The target is a general stress protein from Bacillaceae: MQKIESVEQFEQLIESGDTFTLLKHSLTCPISQAAYEEYEKFTEENPDEKSYYLTVQDSRPLSTYIAEKYQVKHESPQAFLFHNKVVAWHASHWKITYNTLEKVTEEIK

The starting nanobody, numbered sequentially along its chain: EVQLVESGGGLVQPGRSLTLSCAASGFTLSDFGSGWYRQAPGKQRELVAAIEDGEINYADSVKGRFTISRDNAKNSIYLQMNSLRPEDTALYYCAALDLDTDREYWGQGTQVTVSS

Backbone model:
């Protein structure tokens, strides 16, 4: 999975038209670390899926931009599925699991 | 003052059962997400089971053997652990998450040791 930091990087992904996942991760939070580990497992088992993450500590402007543009309340940890340039799915906290990520990415195909 | 106090840990033989309890005080547990984590020596803390917005999630390693439940009248959550294995040996922590602020609260842990 690939780290992104800026609004410009994010908008390039959106403009490509690809389907991709994005995780908002907090470096100092054990619950976010647990979600990150689930997400990492998902990306390792699904290398054909385009998967990205940001850390809130390094990219708060990007985190805020996403919440405002798509009208999705910021939470941490928080995962998104972007499809056709919109948010097709999102979940937060303990709802971010390997099985959920596999389900939503399969269902969108 | 927010407090989470775990109890029910101990030494048990493989294949036996144990029930952990976590009593919350200073807040209403049903307004929070809550769950159980564990940490074996030399390993990272890992999720065991959690309840959030009525949804329950289990780690793959405990599915079918462990059951999380919540008793709102007692302001408590429980972990029923069946068919215990030596690999379940760990310090078990209770956690609560304020879903409005993302603030985490943790207990001090209760030790579970599975050994013959």
């Amino acid at each position: 999975m690939q780290k992104i930091e800026s609004v410009e990087q994010f908008e390039q992904l959106i403009e490509s038209g690809d389907t991709f996942t994005l995780l908002k991760h907090s470096l100092t939070c054990p619950i976010s670390q647990a979600a990150y580990e689930e997400y990492e497992k998902f990306t390792e088992e699904n290398p054909d899926e385009k998967s990205y993450y940001l850390t809130v500590q390094d990219s708060r402007p990007l985190s805020t931009y996403i919440a405002e543009k798509y009208q999705v309340k910021h939470e941490s940890p928080q995962a998104f599925l972007f499809h056709n340039k919109v948010v097709a799915w999102h979940a937060s906290h303990w709802k971010i699991t390997y099985n959920t990520l596999e389900k939503v990415t399969e269902e969108i195909k | 003052e927010v407090q989470l106090v775990e109890s029910g840990g101990g030494l048990v033989q493989p294949g036996r059962s144990l029930t952990l309890s976590c009593a919350a005080s200073g807040f209403t547990l049903s307004d929070f997400g809550s769950g159980w984590y564990r940490q074996a020596p030399g390993k990272q803390r890992e999720l065991v089971a959690a309840i959030e917005d009525g949804e329950i999630n289990y780690a793959d390693s405990v599915k079918g053997r462990f059951t999380i439940s919540r008793d709102n009248a007692k302001n408590s959550i429980y972990l029923q652990m069946n068919s215990l294995r030596p690999e379940d040996t760990a310090l078990y922590y209770c956690a609560a998450l304020d879903l409005d602020t993302d603030r985490e609260y943790w207990g001090q842990g209760t030790q579970v040791t599975v050994s013959s």

All structures and binding outcomes below are predictions from modeled complexes, not measurements.

The first design was E52F/L99E, and here the pair lowered predicted binding. In the starting nanobody, E52 in the CDR2 loop hydrogen-bonded to the target's H93 and the backbone of its W94, while L99 in CDR3 rested against that same histidine. Phenylalanine cannot make those hydrogen bonds, a plausible cost, though the variant had no reliable pose to inspect. The start remained the running best.

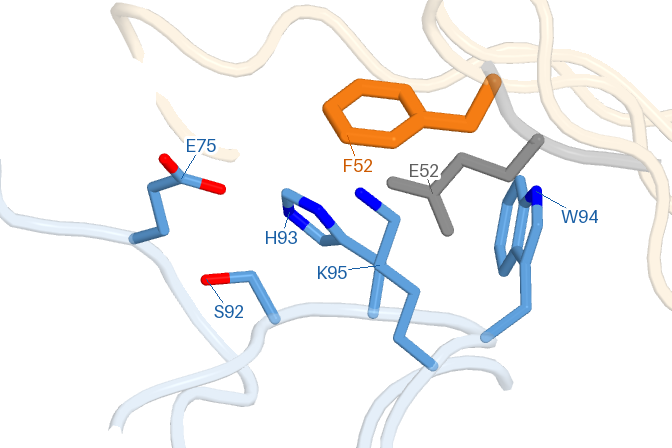
E52F near target H93, W94 and K95, with the old side chain in gray, the new one in orange and target residues in blue. Dashes in these pictures mark polar contacts in a single prediction; some don't hold up in repeat predictions, and the text doesn't count them.

In silico, the L97W variant's affinity declined relative to the running best. The binder's L97, in CDR3, had nestled against the target's I31, H93 and W94. The variant could not be placed with confidence, but tryptophan may simply have been too large for a space that suited leucine.

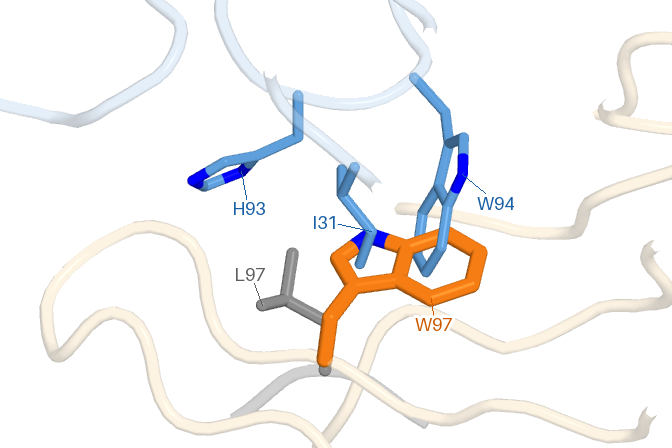
L97W laid onto the earlier design's pose, with target I31, H93 and W94.

As a result of E52R/E104D, predicted affinity toward the target was lost. The binder's E104, in CDR3, had touched target C29 and I31 and hydrogen-bonded to the latter's backbone. Aspartate shortened that reach, while arginine reversed the charge at binder position 52, next to target K95. Either could have been responsible.

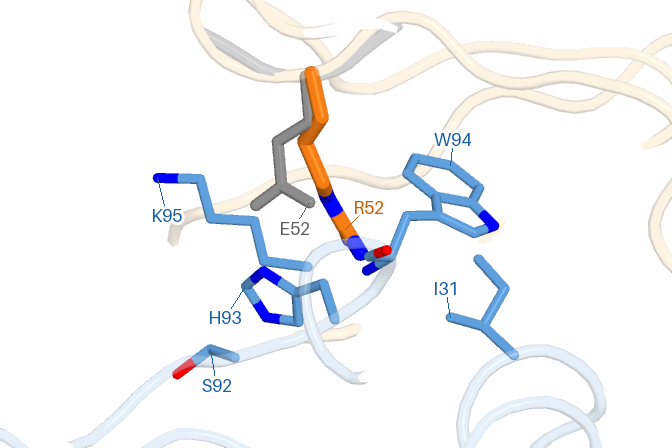
E52R laid onto the earlier design's pose, near target H93, W94 and K95.

Put simply, E55D/E104M was predicted to make this binder stick less tightly. Its E55, in CDR2, had only grazed target K95, and methionine gave up the glutamate that bonded to the backbone of target I31. Without a trustworthy pose, the contacts could not say which substitution mattered.

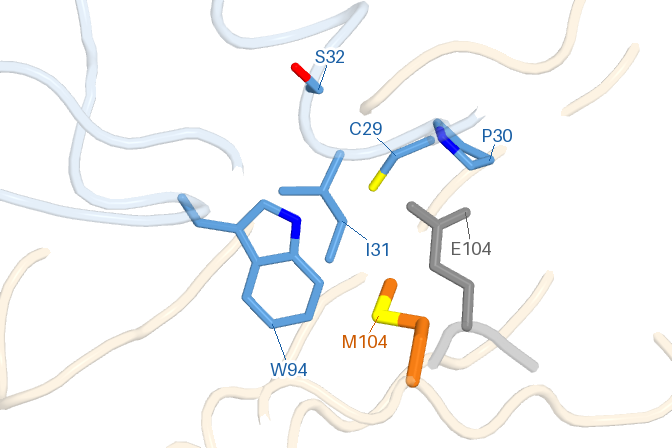
E104M beside target C29, P30, I31 and W94.

I'd call L97Q/D102I a predicted loser for binding the target. The binder's D102, in CDR3, had hydrogen-bonded to target H93 and the backbone of target S76. This design put a polar group where leucine had packed and a hydrocarbon where aspartate had bonded, so both positions may have been mismatched.

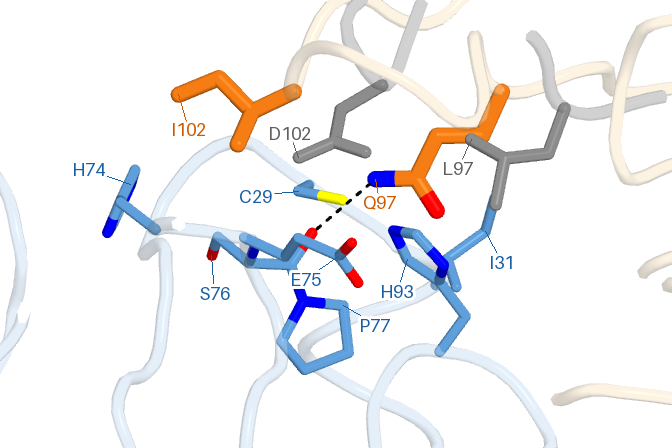
L97Q/D102I with target I31, E75, S76 and H93.

Here E52M/D102V lowered modeled binding. Both original acidic side chains had made hydrogen bonds to the target's H93, and neither methionine nor valine is a good stand-in for that job. The result hinted that this histidine needed polar partners.

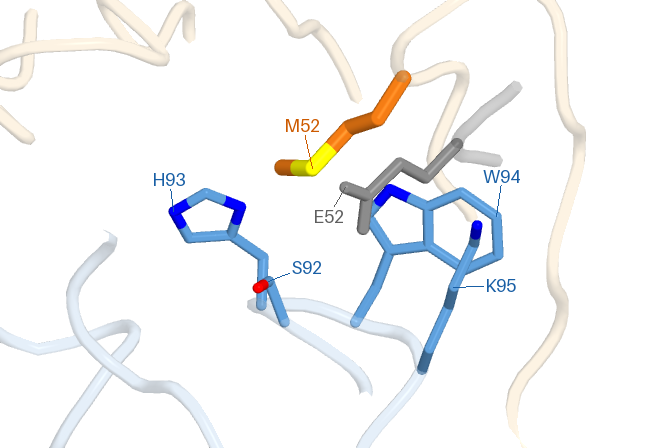
E52M alongside target S92, H93, W94 and K95.

In silico, the G33F variant's affinity fell below that of the running best. The binder's G33, in CDR1, had made only glancing contact with target W94. Such a gap can look like room to fill, but a phenyl ring may have crowded the tryptophan or disturbed a loop shape that depended on glycine.

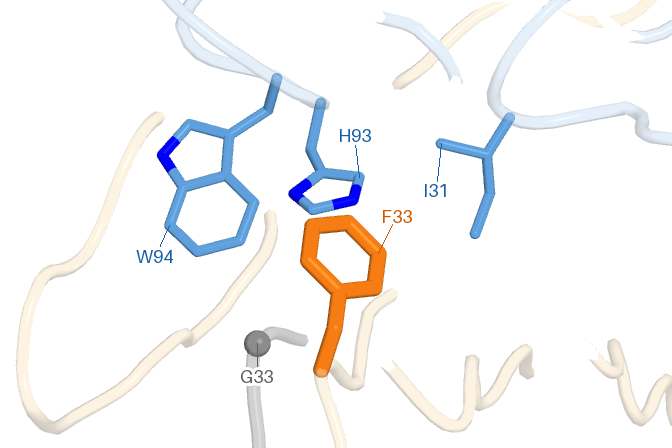
G33F near target I31, H93 and W94.

As a result of E52R/D102H, computed affinity was lost. The binder again gave up the carboxylates that held target H93. Arginine and histidine can both form hydrogen bonds, so polarity alone seemed insufficient, and charge or geometry probably mattered too. The new side chains' positions remained uncertain.

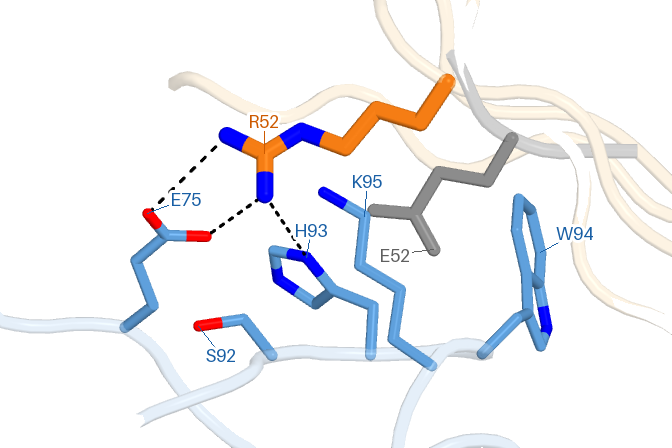
E52R with target E75, H93, W94 and K95.

Put simply, A50L made the modeled binder stick less tightly. Its A50, in CDR2, had sat directly against target W94. No dependable pose emerged for leucine, but a likely reading is that alanine's small methyl group left room for the target's ring and the larger side chain took that room away.

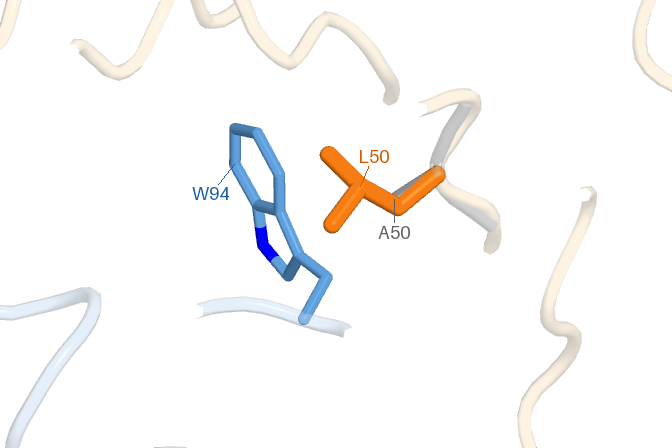
A50L laid onto the earlier design's pose, beside target W94.

I'd call E52Y/D102N a loser for predicted binding. Asparagine kept roughly the shape of the aspartate that had bonded to target S76 and H93, minus its charge, while tyrosine brought a bulky ring to the glutamate's place along target H93, W94 and K95. Their effects could not be separated.

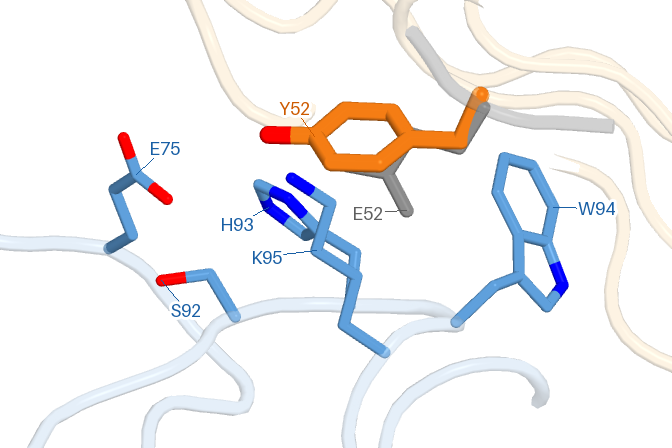
E52Y near target E75, H93, W94 and K95.

Here G33I/D53Y reduced predicted binding. The binder's D53, in CDR2, had formed a salt bridge with target K95, which neutral tyrosine could not keep. Isoleucine also added bulk at binder position 33, near target W94, where phenylalanine had already fared poorly. The start was still the running best.

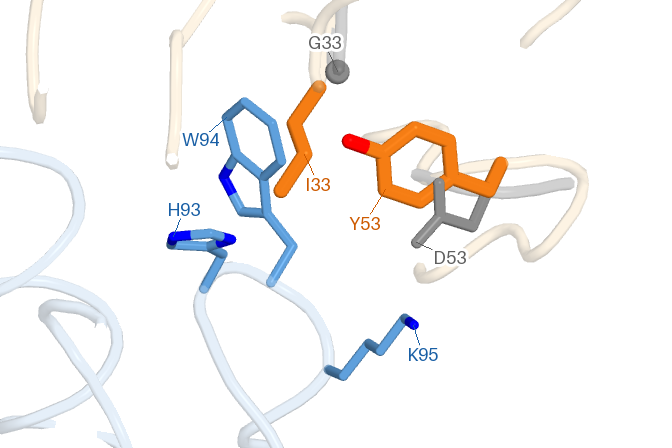
G33I/D53Y laid onto the earlier design's pose, with target H93, W94 and K95.

In silico, the E104F variant's affinity improved over the running best. Glutamate had touched target C29 and I31 and bonded to the I31 backbone, whereas phenylalanine lay against the target's P30, I31 and W94. Covering that largely nonpolar patch apparently outweighed losing both the hydrogen bond and the packing of binder D53 against target K95. Methionine, also nonpolar, had not helped in E55D/E104M, perhaps because of its flexibility or its companion substitution. E104F was carried forward.

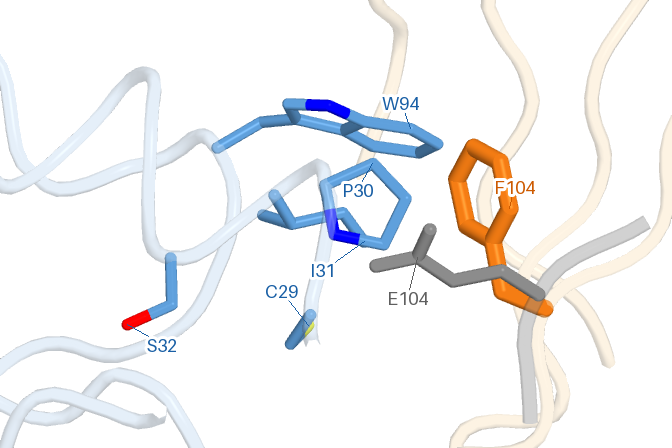
E104F with target C29, P30, I31 and W94.

As a result of F104R, a great deal of predicted affinity was lost. The ring that had covered target P30, I31 and W94 gave way to a long, charged side chain, and the complex no longer had a convincing pose. Burying a charge against that patch was probably costly. The binder kept F104.

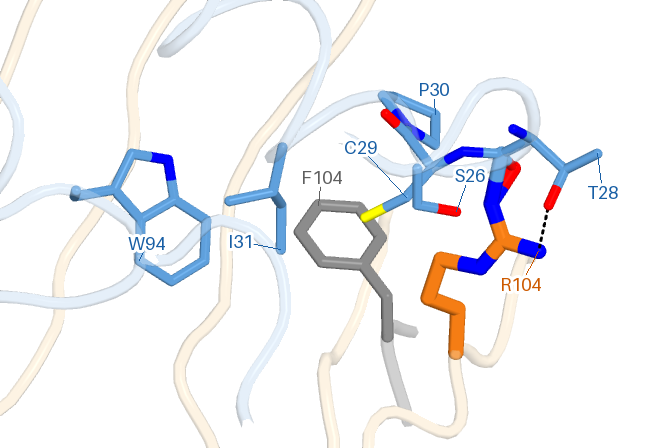
F104R near target C29, P30, I31 and W94.

Put simply, D102E was predicted to make this binder stick much more tightly. Glutamate preserved the hydrogen bonds to target H93 and the S76 backbone and added packing against target E75, although their like charges stayed close. Elsewhere, the binder's framework residue L47 gained contact with target A34. The extra methylene may have let the carboxylate reach its partners more comfortably, but such modest contact changes only partly explained so large a gain. D102E/E104F became the running best.

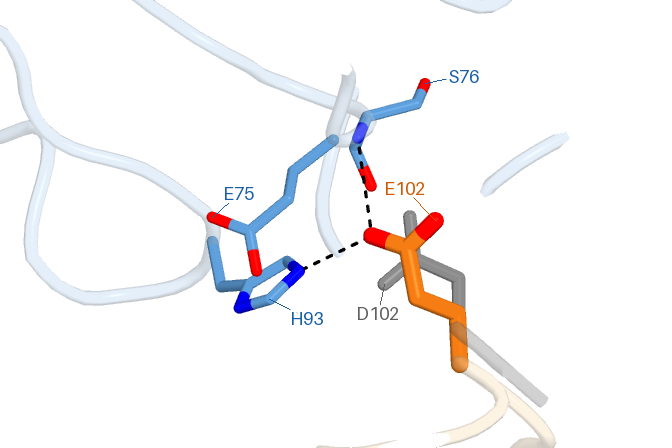
D102E beside target E75, S76 and H93.

I'd call L97G/E102N a heavy loser for predicted binding. Glycine removed the side chain that had leaned on target I31, H93 and W94, and asparagine offered a shorter, neutral group to target S76 and H93. Either loss could have undermined the interface, and neither substitution was kept.

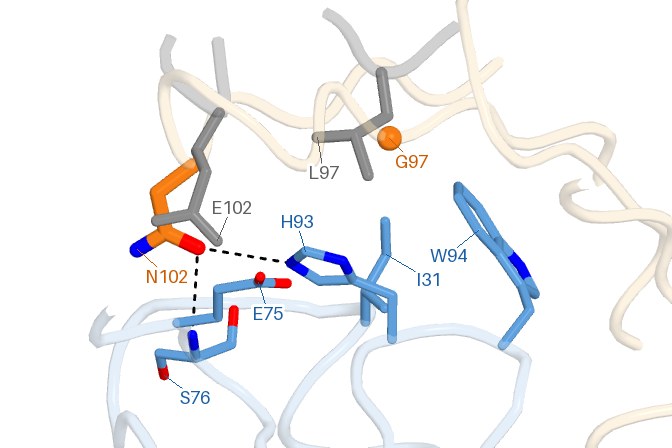
L97G/E102N with target I31, E75, S76, H93 and W94.

Here E55M/L99T raised predicted binding. Methionine lay against target K95, as E55 had in the running best, and threonine, like leucine before it, only brushed target E75 and H93. The visible changes came elsewhere: the binder's framework Y37 gained a hydrogen bond to the backbone of target P30, and the backbone of binder D100 gained one to target K73. Binder D60 also came close to the like-charged target E38. A subtle resettling of the interface may explain the gain, though neither substitution could claim it alone. Both joined the running best.

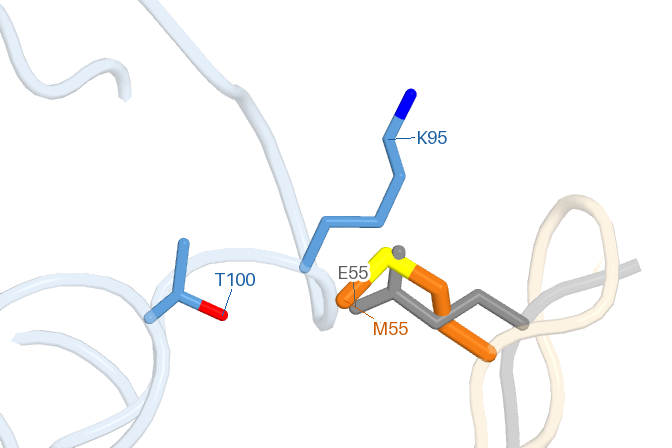
E55M near target K95 and T100.

In silico, the N57Q/L97I variant's affinity declined sharply relative to the running best. The binder's N57, in CDR2, had hydrogen-bonded to the backbone of target W94 and touched target T97. Glutamine lengthened that side chain, while isoleucine moved the branch point of the residue facing target I31, H93 and W94. These were conservative substitutions, so at least one of the positions seemed to demand a precise shape.

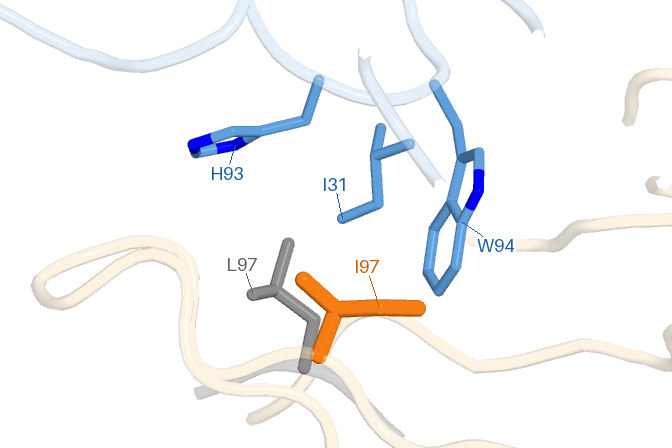
L97I laid onto the earlier design's pose, with target I31, H93 and W94.

As a result of L97G alone, much of the computed affinity was lost. The binder adopted a different pose, in which G97 merely skimmed target L27 and T28. This suggested that leucine's contacts with target I31, H93 and W94 had helped set the orientation of the whole nanobody. L97 stayed.

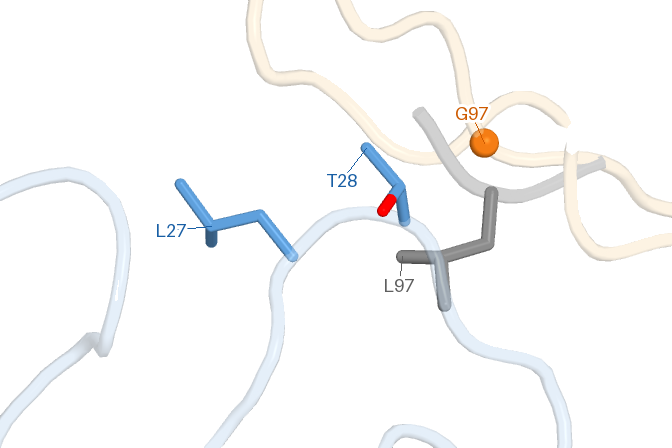
L97G with the old binder laid onto the new pose, near target L27 and T28.

Put simply, T99L/F104V was predicted to leave this binder sticking about as before. Leucine at binder position 99 stayed at the fringe of target K73, E75 and H93. Valine kept contact with target I31 but not P30 or W94, and binder D60 no longer sat close to target E38. An aromatic ring thus appeared dispensable at position 104, although gains and losses may have canceled. The running best was unchanged.

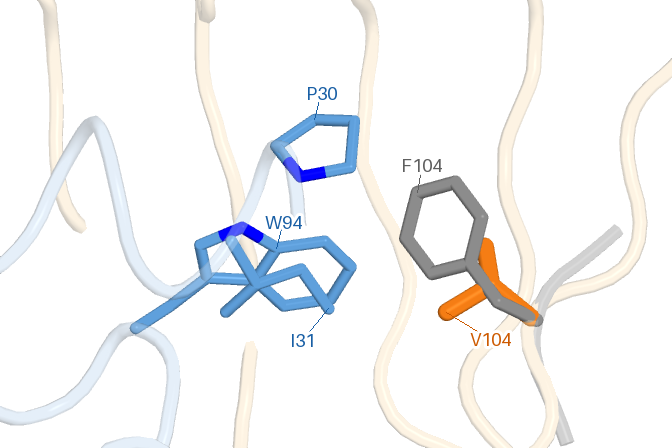
F104V beside target P30, I31 and W94.

The best design overall was E55M/L99T/D102E/E104F, predicted to bind far better than the start, with moderate confidence in its modeled interface. Its sequence was: EVQLVESGGGLVQPGRSLTLSCAASGFTLSDFGSGWYRQAPGKQRELVAAIEDGMINYADSVKGRFTISRDNAKNSIYLQMNSLRPEDTALYYCAALDTDTERFYWGQGTQVTVSS

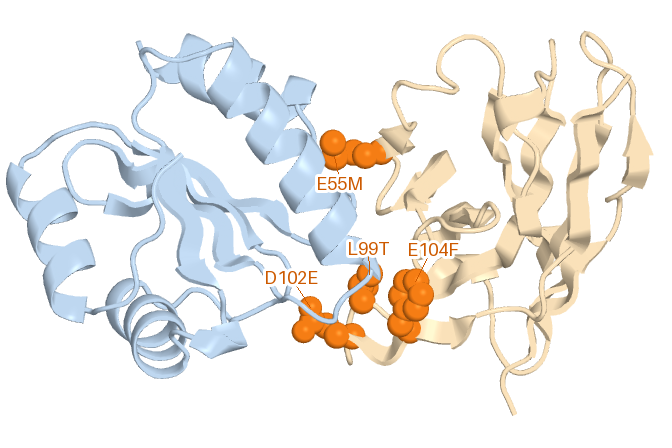
The whole final complex, with the target in pale blue, the binder in pale orange and side chains that differ from the start as orange spheres.

For this target, the predictions favor a binder that fits closely around the target's W94, using binder Y37, L47, A50, L97 and F104. Position 97 appears to want leucine specifically, since every design that replaced it fared worse. Binder positions 33 and 50 are best kept small. At binder position 104, the target's P30 and I31 favor a nonpolar partner: phenylalanine has the clearest support, valine held up alongside T99L, methionine fell short alongside E55D, and charged side chains are best avoided.

Around that core, the predictions favor well-placed polar groups. Glutamates at binder positions 52 and 102 hold the target's H93, with E102 also reaching the backbone of target S76 and far outperforming aspartate. Binder N57 bonds to the backbone of target W94, and binder D53 and D60 form salt bridges with target K95 and K41, respectively. The case for binder E52, D53 and N57 rests on contacts and paired substitutions, while D60 was never varied. Binder M55 and T99 are favored as a pair at the edge of the site. Above all, the predictions argue against crowding the target's W94 or stripping the acidic partners from its H93.